# Side-chain swaps in an antibody Fv modelled against a bacterial aminotransferase

The target was a bacterial aminotransferase class III-fold pyridoxal phosphate-dependent enzyme.

Target sequence: PGTHGSTFGGNPLAIAISTAALDVLKDEQLVERSERLGSFLLKALLQLKHPSIKEIRGSGLFIGIELNTDAAPFVDQLIQRGILCKDTHRTIIRLSPPLVIDKEEINQIVAAFQDVFKN

Starting heavy and light chains, each numbered sequentially: VH: EVQLVESGGGVVQPGGSLRLSCAASGFTFDDYGMHWVRQAPGKGLEWVSVITYNGRLKYYADSVKGRFSISRDDSKNSLYLQMNSLRTEDTALYYCAKGLTPVGSGSVFVFGAMAVWGQGTTVTVSS VL: QSVLTQPPSASGTPGQRVTISCSGSSSNIGGRFVNWYQQLPGTAPKLLIYSNSKRPSGVPDRFSGSKSGTSASLAISGLQSEDEADYYCAALDSNGRTVFGGGTKLTVL

All structures and effects described here were computed, and none was confirmed by experiment.

## Round 1: heavy p.Thr101Val and p.Ser105Arg

When heavy p.Thr101Val and p.Ser105Arg were introduced into CDR-H3, predicted binding held steady. Valine, like threonine, only grazed target Leu84. Arginine reached beyond target Ser96 to Pro97 and Pro98 without settling against them, and heavy Val103 lost its packing on target Lys86. Neither swap was kept.

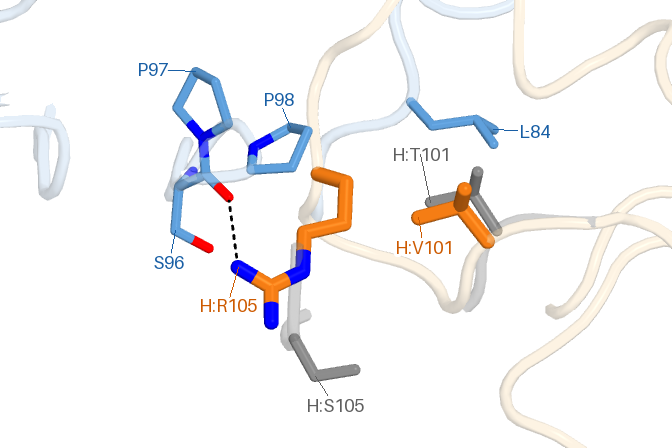
Heavy p.Thr101Val and p.Ser105Arg near target Leu84, Ser96, Pro97 and Pro98, with old side chains gray, new ones orange and target residues blue. These views use one predicted model apiece and draw its polar contacts as dashes; a bond that most other predictions lack is treated as absent in the text.

## Round 2: heavy p.Tyr53Met

Predicted affinity for the heavy p.Tyr53Met variant stayed about the same. The CDR-H2 tyrosine had brushed target Ile79 and Cys85 through Asp87, while methionine brushed Ile79 and Leu84. One loose fit apparently replaced another, and new CDR-H3 contacts with target Gly82 and Ser96 brought no advantage. Tyrosine stayed.

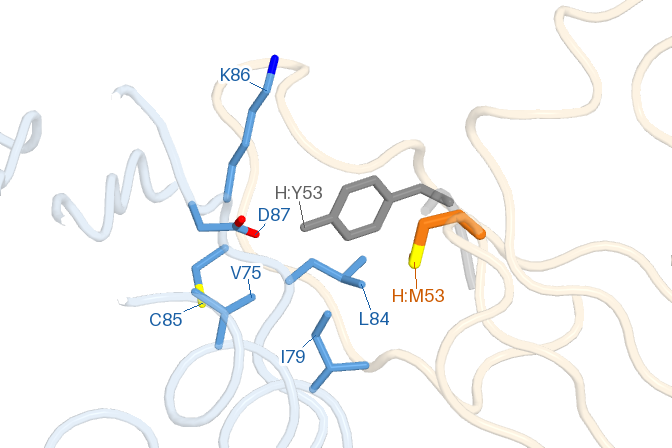
Heavy p.Tyr53Met with target Ile79, Leu84, Cys85, Lys86 and Asp87.

## Round 3: heavy p.Thr28His and light p.Asn52Leu

The binder was changed by heavy p.Thr28His and light p.Asn52Leu, with no net effect on modelled binding. Heavy position 28, in CDR-H1, made no lasting target contact in either form. Light position 52, in CDR-L2, skimmed target Glu104 whether polar or hydrophobic. Both seemed too peripheral to matter here, and the parent sequence stood.

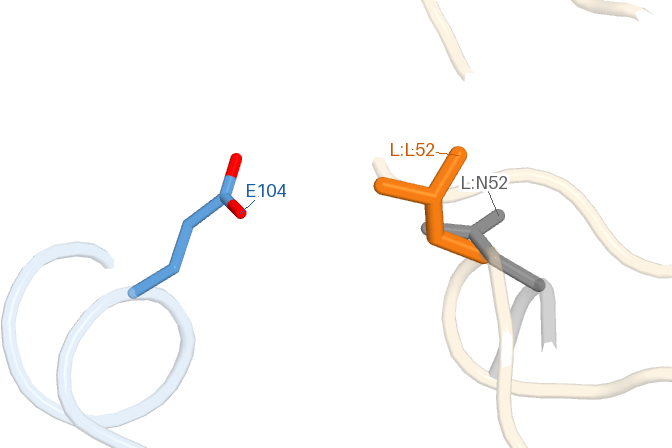
Light p.Asn52Leu beside target Glu104.

## Round 4: heavy p.Ser105Thr and light p.Phe33Tyr

Heavy p.Ser105Thr and light p.Phe33Tyr were expected to leave affinity intact. Serine had scarcely met target Ser96, whereas threonine formed a main-chain hydrogen bond with target Leu84, on which heavy Thr101 now packed. In CDR-L1, phenylalanine had rested on target Glu104, Glu105 and Gln108, but tyrosine retained only Glu105. Gains and losses may have cancelled, and the pair was dropped.

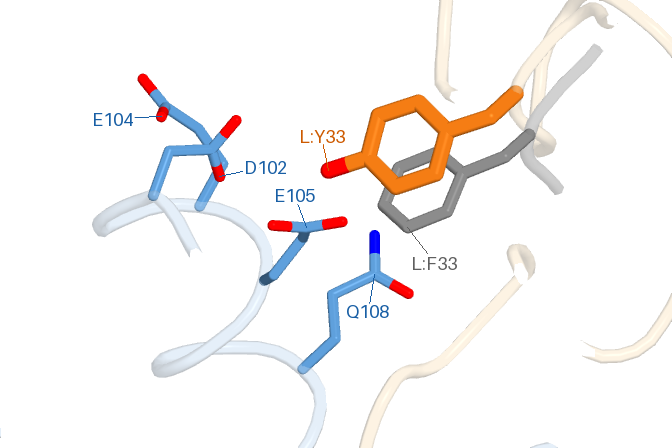
Light p.Phe33Tyr with target Glu104, Glu105 and Gln108.

## Round 5: heavy p.Gly104Met and light p.Phe33Gly

Heavy p.Gly104Met with light p.Phe33Gly was worth a look, because it did not move predicted binding despite removing an aromatic ring. Light Gly33 gave up the packing on target Glu104, Glu105 and Gln108. Where heavy Gly104 had made only glancing contact, methionine lay against target Lys86 and Arg94, whose long aliphatic stems can accommodate a nonpolar neighbour. Its backbone bonded to target Ser96, and nearby CDR-H3 residues bonded to Gly82 and Leu84. This plausibly offset the missing ring, but neither swap advanced.

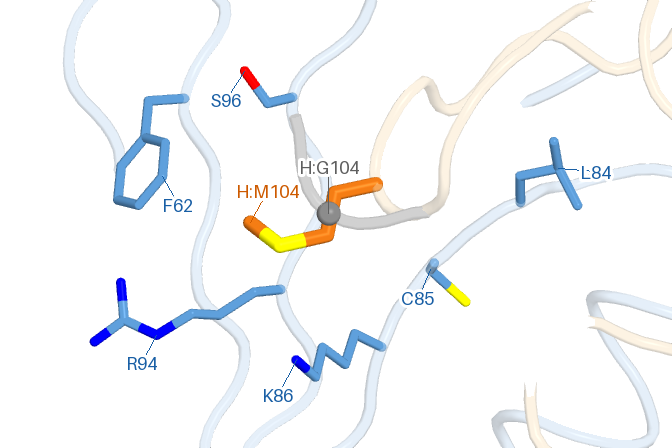
Heavy p.Gly104Met among target Leu84, Lys86, Arg94 and Ser96.

## Round 6: heavy p.Tyr53Thr and p.Arg56His

When heavy p.Tyr53Thr and p.Arg56His entered CDR-H2, modelled binding was essentially unchanged. Threonine lost the tyrosine's faint contacts. Arginine had formed salt bridges with target Asp76 and Asp87, while the shorter, mostly neutral histidine offered a hydrogen bond to Asp76. The pose shifted, bringing heavy Phe111 onto target Gly82 and light Arg32 near the like-charged target Arg81. The salt bridges appeared replaceable in this arrangement, though the parent sequence was retained.

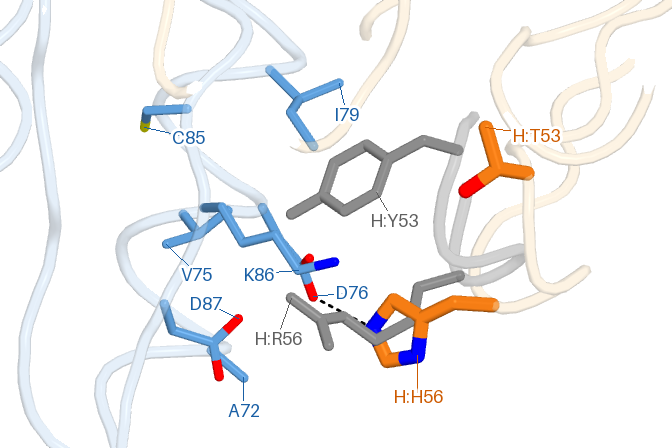
Heavy p.Tyr53Thr and p.Arg56His with target Asp76, Ile79 and Asp87.

## Round 7: heavy p.Ser107Leu and light p.Phe33Tyr

Predicted affinity for the variant carrying heavy p.Ser107Leu and light p.Phe33Tyr remained level. Serine had hovered near target Leu84 and Ser96, whereas leucine found a nonpolar partner in target Pro98. Light Tyr33, however, replaced the phenylalanine's packing with a faint touch on target Gln108, and light Lys54 lost its hydrogen bond to the backbone of target Val100. This apparent trade was not adopted.

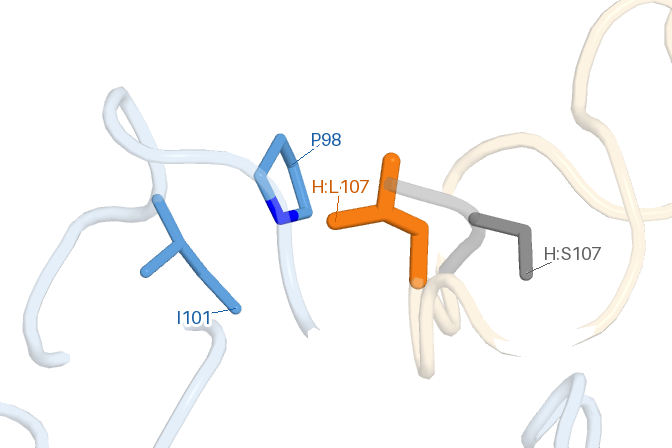
Heavy p.Ser107Leu near target Pro98 and Ile101.

## Round 8: heavy p.Gly26Asp and p.Phe111Tyr

The binder received heavy p.Gly26Asp and p.Phe111Tyr, and no net change in computed binding followed. Position 26, in CDR-H1, stayed clear of the target. In CDR-H3, phenylalanine had grazed target Gly82, and tyrosine leaned on target Leu84. The ring suited that hydrophobic neighbour, yet the pair brought no benefit and was set aside.

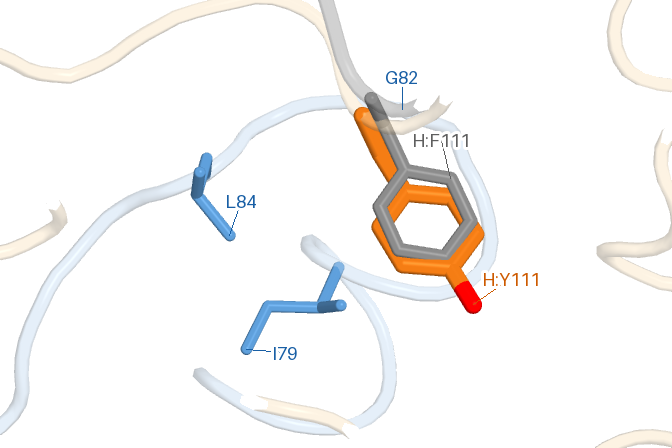
Heavy p.Phe111Tyr with target Ile79, Gly82 and Leu84.

## Round 9: heavy p.Gly104Tyr and light p.Lys54Asn

Heavy p.Gly104Tyr and light p.Lys54Asn were expected to lower affinity. Tyrosine gained a backbone hydrogen bond to target Ser96, though without the side-chain packing seen for methionine. In CDR-L2, lysine had paired with target Glu105 and bonded to the backbone of Val100; the short, uncharged asparagine did neither. Losing that charge pair was a plausible cause, although the swaps were not tested separately. Both were discarded.

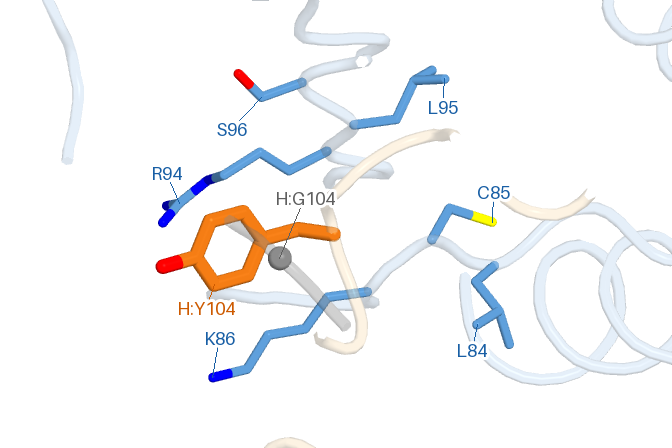
Heavy p.Gly104Tyr with target Leu84, Lys86, Arg94 and Ser96.

## Round 10: heavy p.Leu57Phe

Heavy p.Leu57Phe was worth a look, because it improved predicted binding. The CDR-H2 leucine had packed on target Asp76 and Ile79, and phenylalanine extended that coverage along the helix to Ala72 and Val75. Heavy Tyr59 gained a hydrogen bond to target Asp76 and packing on Ile79, while heavy Arg56 gave up its salt bridge to Asp76. The broader ring probably made better use of this largely nonpolar helix face. The variant became the parent sequence.

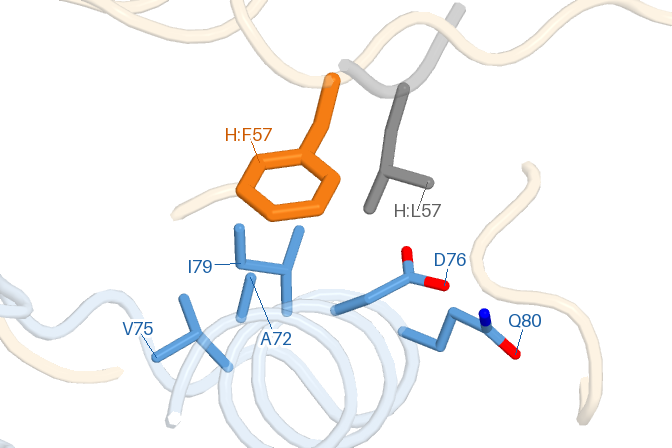
Heavy p.Leu57Phe against target Ala72, Val75, Asp76 and Ile79.

## Round 11: heavy p.Arg56Tyr and light p.Asp93Ser

When heavy p.Arg56Tyr and light p.Asp93Ser were introduced into the new parent sequence, predicted binding held steady. Tyrosine exchanged the salt bridge to target Asp87 for packing on target Ala72, suggesting again that position 56 did not require a charge. In CDR-L3, serine touched target Gln80 as faintly as aspartate had, while light Asn95 gained a hydrogen bond to it. Neither swap was carried forward.

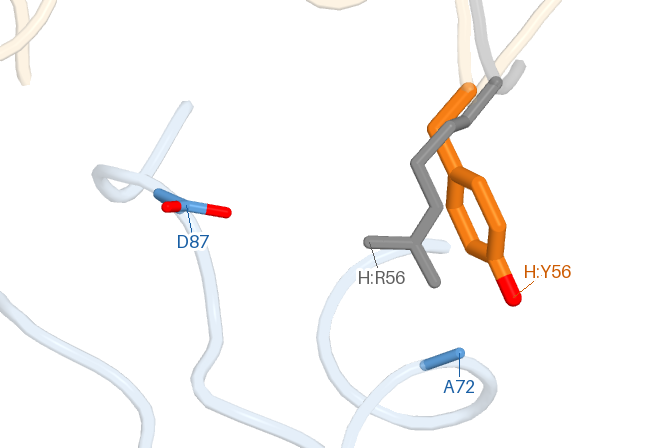
Heavy p.Arg56Tyr with target Ala72 and Asp87.

## Round 12: light p.Tyr50Glu and p.Ser94Asn

Predicted affinity for the light p.Tyr50Glu and p.Ser94Asn variant fell sharply. Direct contacts did not explain this: framework position 50 never engaged the target steadily, and CDR-L3 position 94 skimmed target Gln80 before and after. However, light Ser51 lost its hydrogen bond to target Glu105, and light Lys54 its packing there. Replacing a supporting ring with a negative charge may have unsettled CDR-L2 beside this acidic patch. The pair was rejected.

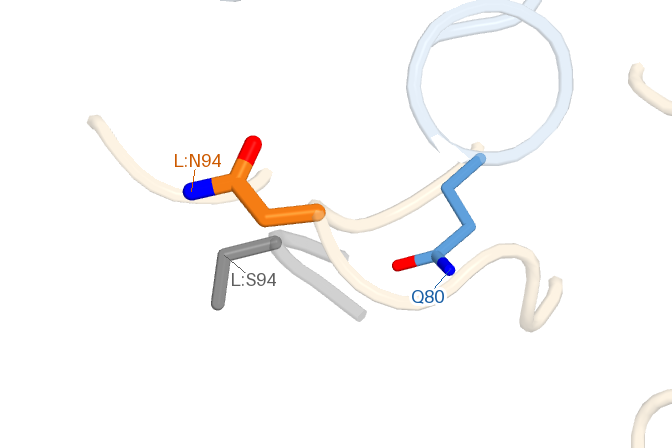
Light p.Ser94Asn beside target Gln80.

## Round 13: light p.Asn52His and p.Leu92Ser

The binder was changed by light p.Asn52His and p.Leu92Ser, and a large impairment of modelled binding followed. In this parent sequence, Asn52 had hydrogen-bonded to target Glu104, and the CDR-L3 leucine had lightly bordered target Ile79 through Gly82. Neither replacement held a contact. The pose shifted, separating heavy Phe57 from target Ala72 and heavy Arg56 from target Asp87. The original residues may have helped orient the Fv, and both were retained.

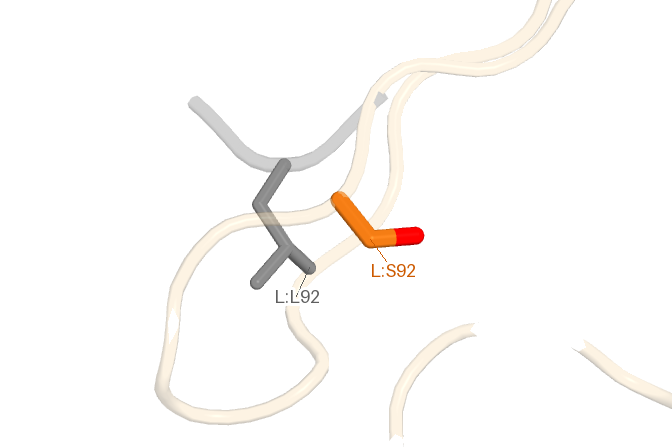
Light p.Leu92Ser, with no target residue close enough to be drawn.

## Round 14: heavy p.Phe57Leu and light p.Gly96Tyr

Heavy p.Phe57Leu and light p.Gly96Tyr were expected to reduce affinity. Tyrosine packed on target Gln80 and Arg81, where the CDR-L3 glycine had merely brushed Gln80. Leucine surrendered target Ala72 and Val75, and in the shifted pose heavy Tyr59 lost its hold on that helix. Undoing the earlier gain could account for the decline, so the tyrosine was not necessarily harmful. The parent sequence kept Phe57.

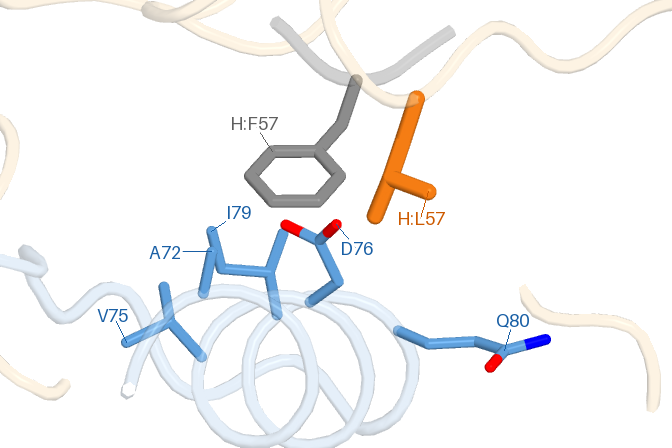
Heavy p.Phe57Leu with target Ala72, Val75, Asp76, Ile79 and Gln80.

## Round 15: heavy p.Phe57Leu and p.Pro102Gly

Heavy p.Phe57Leu with p.Pro102Gly was worth a look, because it strengthened predicted binding. Leucine again covered only target Asp76 and Ile79, and the heavy Tyr59 contacts again vanished. Heavy Arg56 regained target Asp76 and packed on Ala72, while heavy Tyr53 bonded to the backbone of target Cys85. Glycine just reached target Leu84, whereas proline had made no steady contact.

This variant differed from the starting design only at heavy position 102, so the advance over that design belonged to glycine. Removing the rigid proline perhaps let CDR-H3 settle more comfortably. Both swaps passed into the parent sequence.

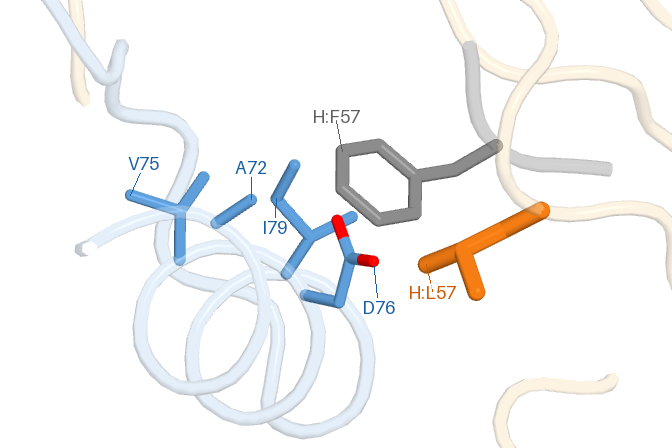
Heavy p.Phe57Leu beside target Ala72, Val75, Asp76 and Ile79.

## Round 16: heavy p.Thr101Asp and light p.Gly96Leu

When heavy p.Thr101Asp and light p.Gly96Leu were introduced, predicted binding improved. Aspartate, like threonine, only grazed target Leu84, but leucine supplied a side chain that packed on target Gln80. The pose shifted: heavy Tyr53 settled on target Ile79 and heavy Val103 on Cys85, while heavy Val108 lost its backbone bond to Ser96 and its packing on Leu84 and Cys85. Either swap could have driven the gain, and both were kept.

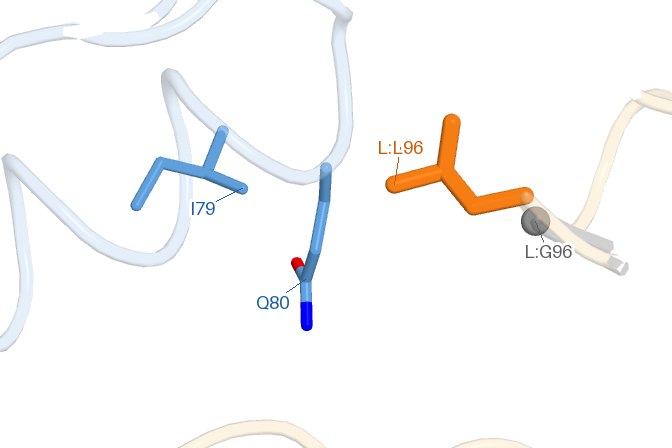
Light p.Gly96Leu with target Ile79 and Gln80.

## The resulting design

The best design carried heavy p.Thr101Asp, heavy p.Pro102Gly and light p.Gly96Leu. Its interface was modelled with confidence, and its predicted binding far exceeded that of the starting design.

Final sequence: VH: EVQLVESGGGVVQPGGSLRLSCAASGFTFDDYGMHWVRQAPGKGLEWVSVITYNGRLKYYADSVKGRFSISRDDSKNSLYLQMNSLRTEDTALYYCAKGLDGVGSGSVFVFGAMAVWGQGTTVTVSS VL: QSVLTQPPSASGTPGQRVTISCSGSSSNIGGRFVNWYQQLPGTAPKLLIYSNSKRPSGVPDRFSGSKSGTSASLAISGLQSEDEADYYCAALDSNLRTVFGGGTKLTVL

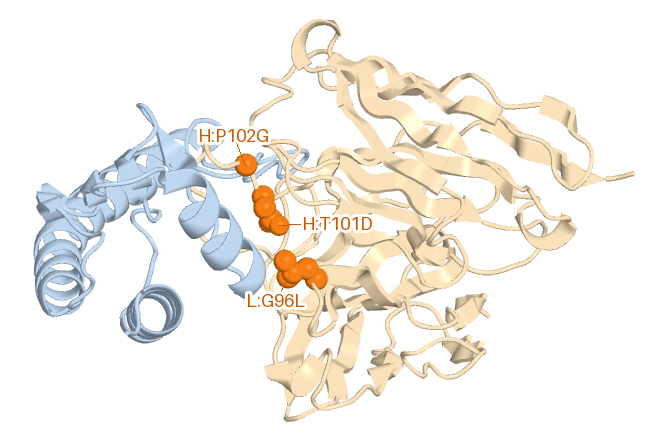
The whole complex, with the target pale blue, the binder pale orange and side chains that differ from the start as orange spheres.

## What the target asked of a binder

The predictions favored a flexible CDR-H3, with glycine at heavy position 102 and hydrophobic side chains along the target's loops. Heavy Val103 covered target Leu84 through Lys86, Val108 met Leu95, Pro97, Pro98 and Ile109, and Phe109 lay on Ile83, Glu105, Gln108 and Ile109. The backbones of heavy Val108 and Val110 bonded to target Leu84 and Gly82, respectively.

On the target helix bearing Asp76 and Ile79, the models favored nonpolar cover flanked by hydrogen-bond donors. Heavy Tyr53 and Leu57 packed on Ile79, and light Leu96 on Gln80. Phenylalanine at heavy 57 helped with Pro102 but was untested with Gly102. Heavy Asn54 and Arg56 engaged target Asp76, and Arg56 also reached Asp87, although its charge appeared replaceable.

The predictions argued for caution on the light chain. Paired swaps that made Tyr50 acidic, neutralized Lys54, or replaced Asn52 while shrinking Leu92 all fared worse. Even residues with little direct contact seemed worth preserving where they might support the approach to target Glu104 and Glu105.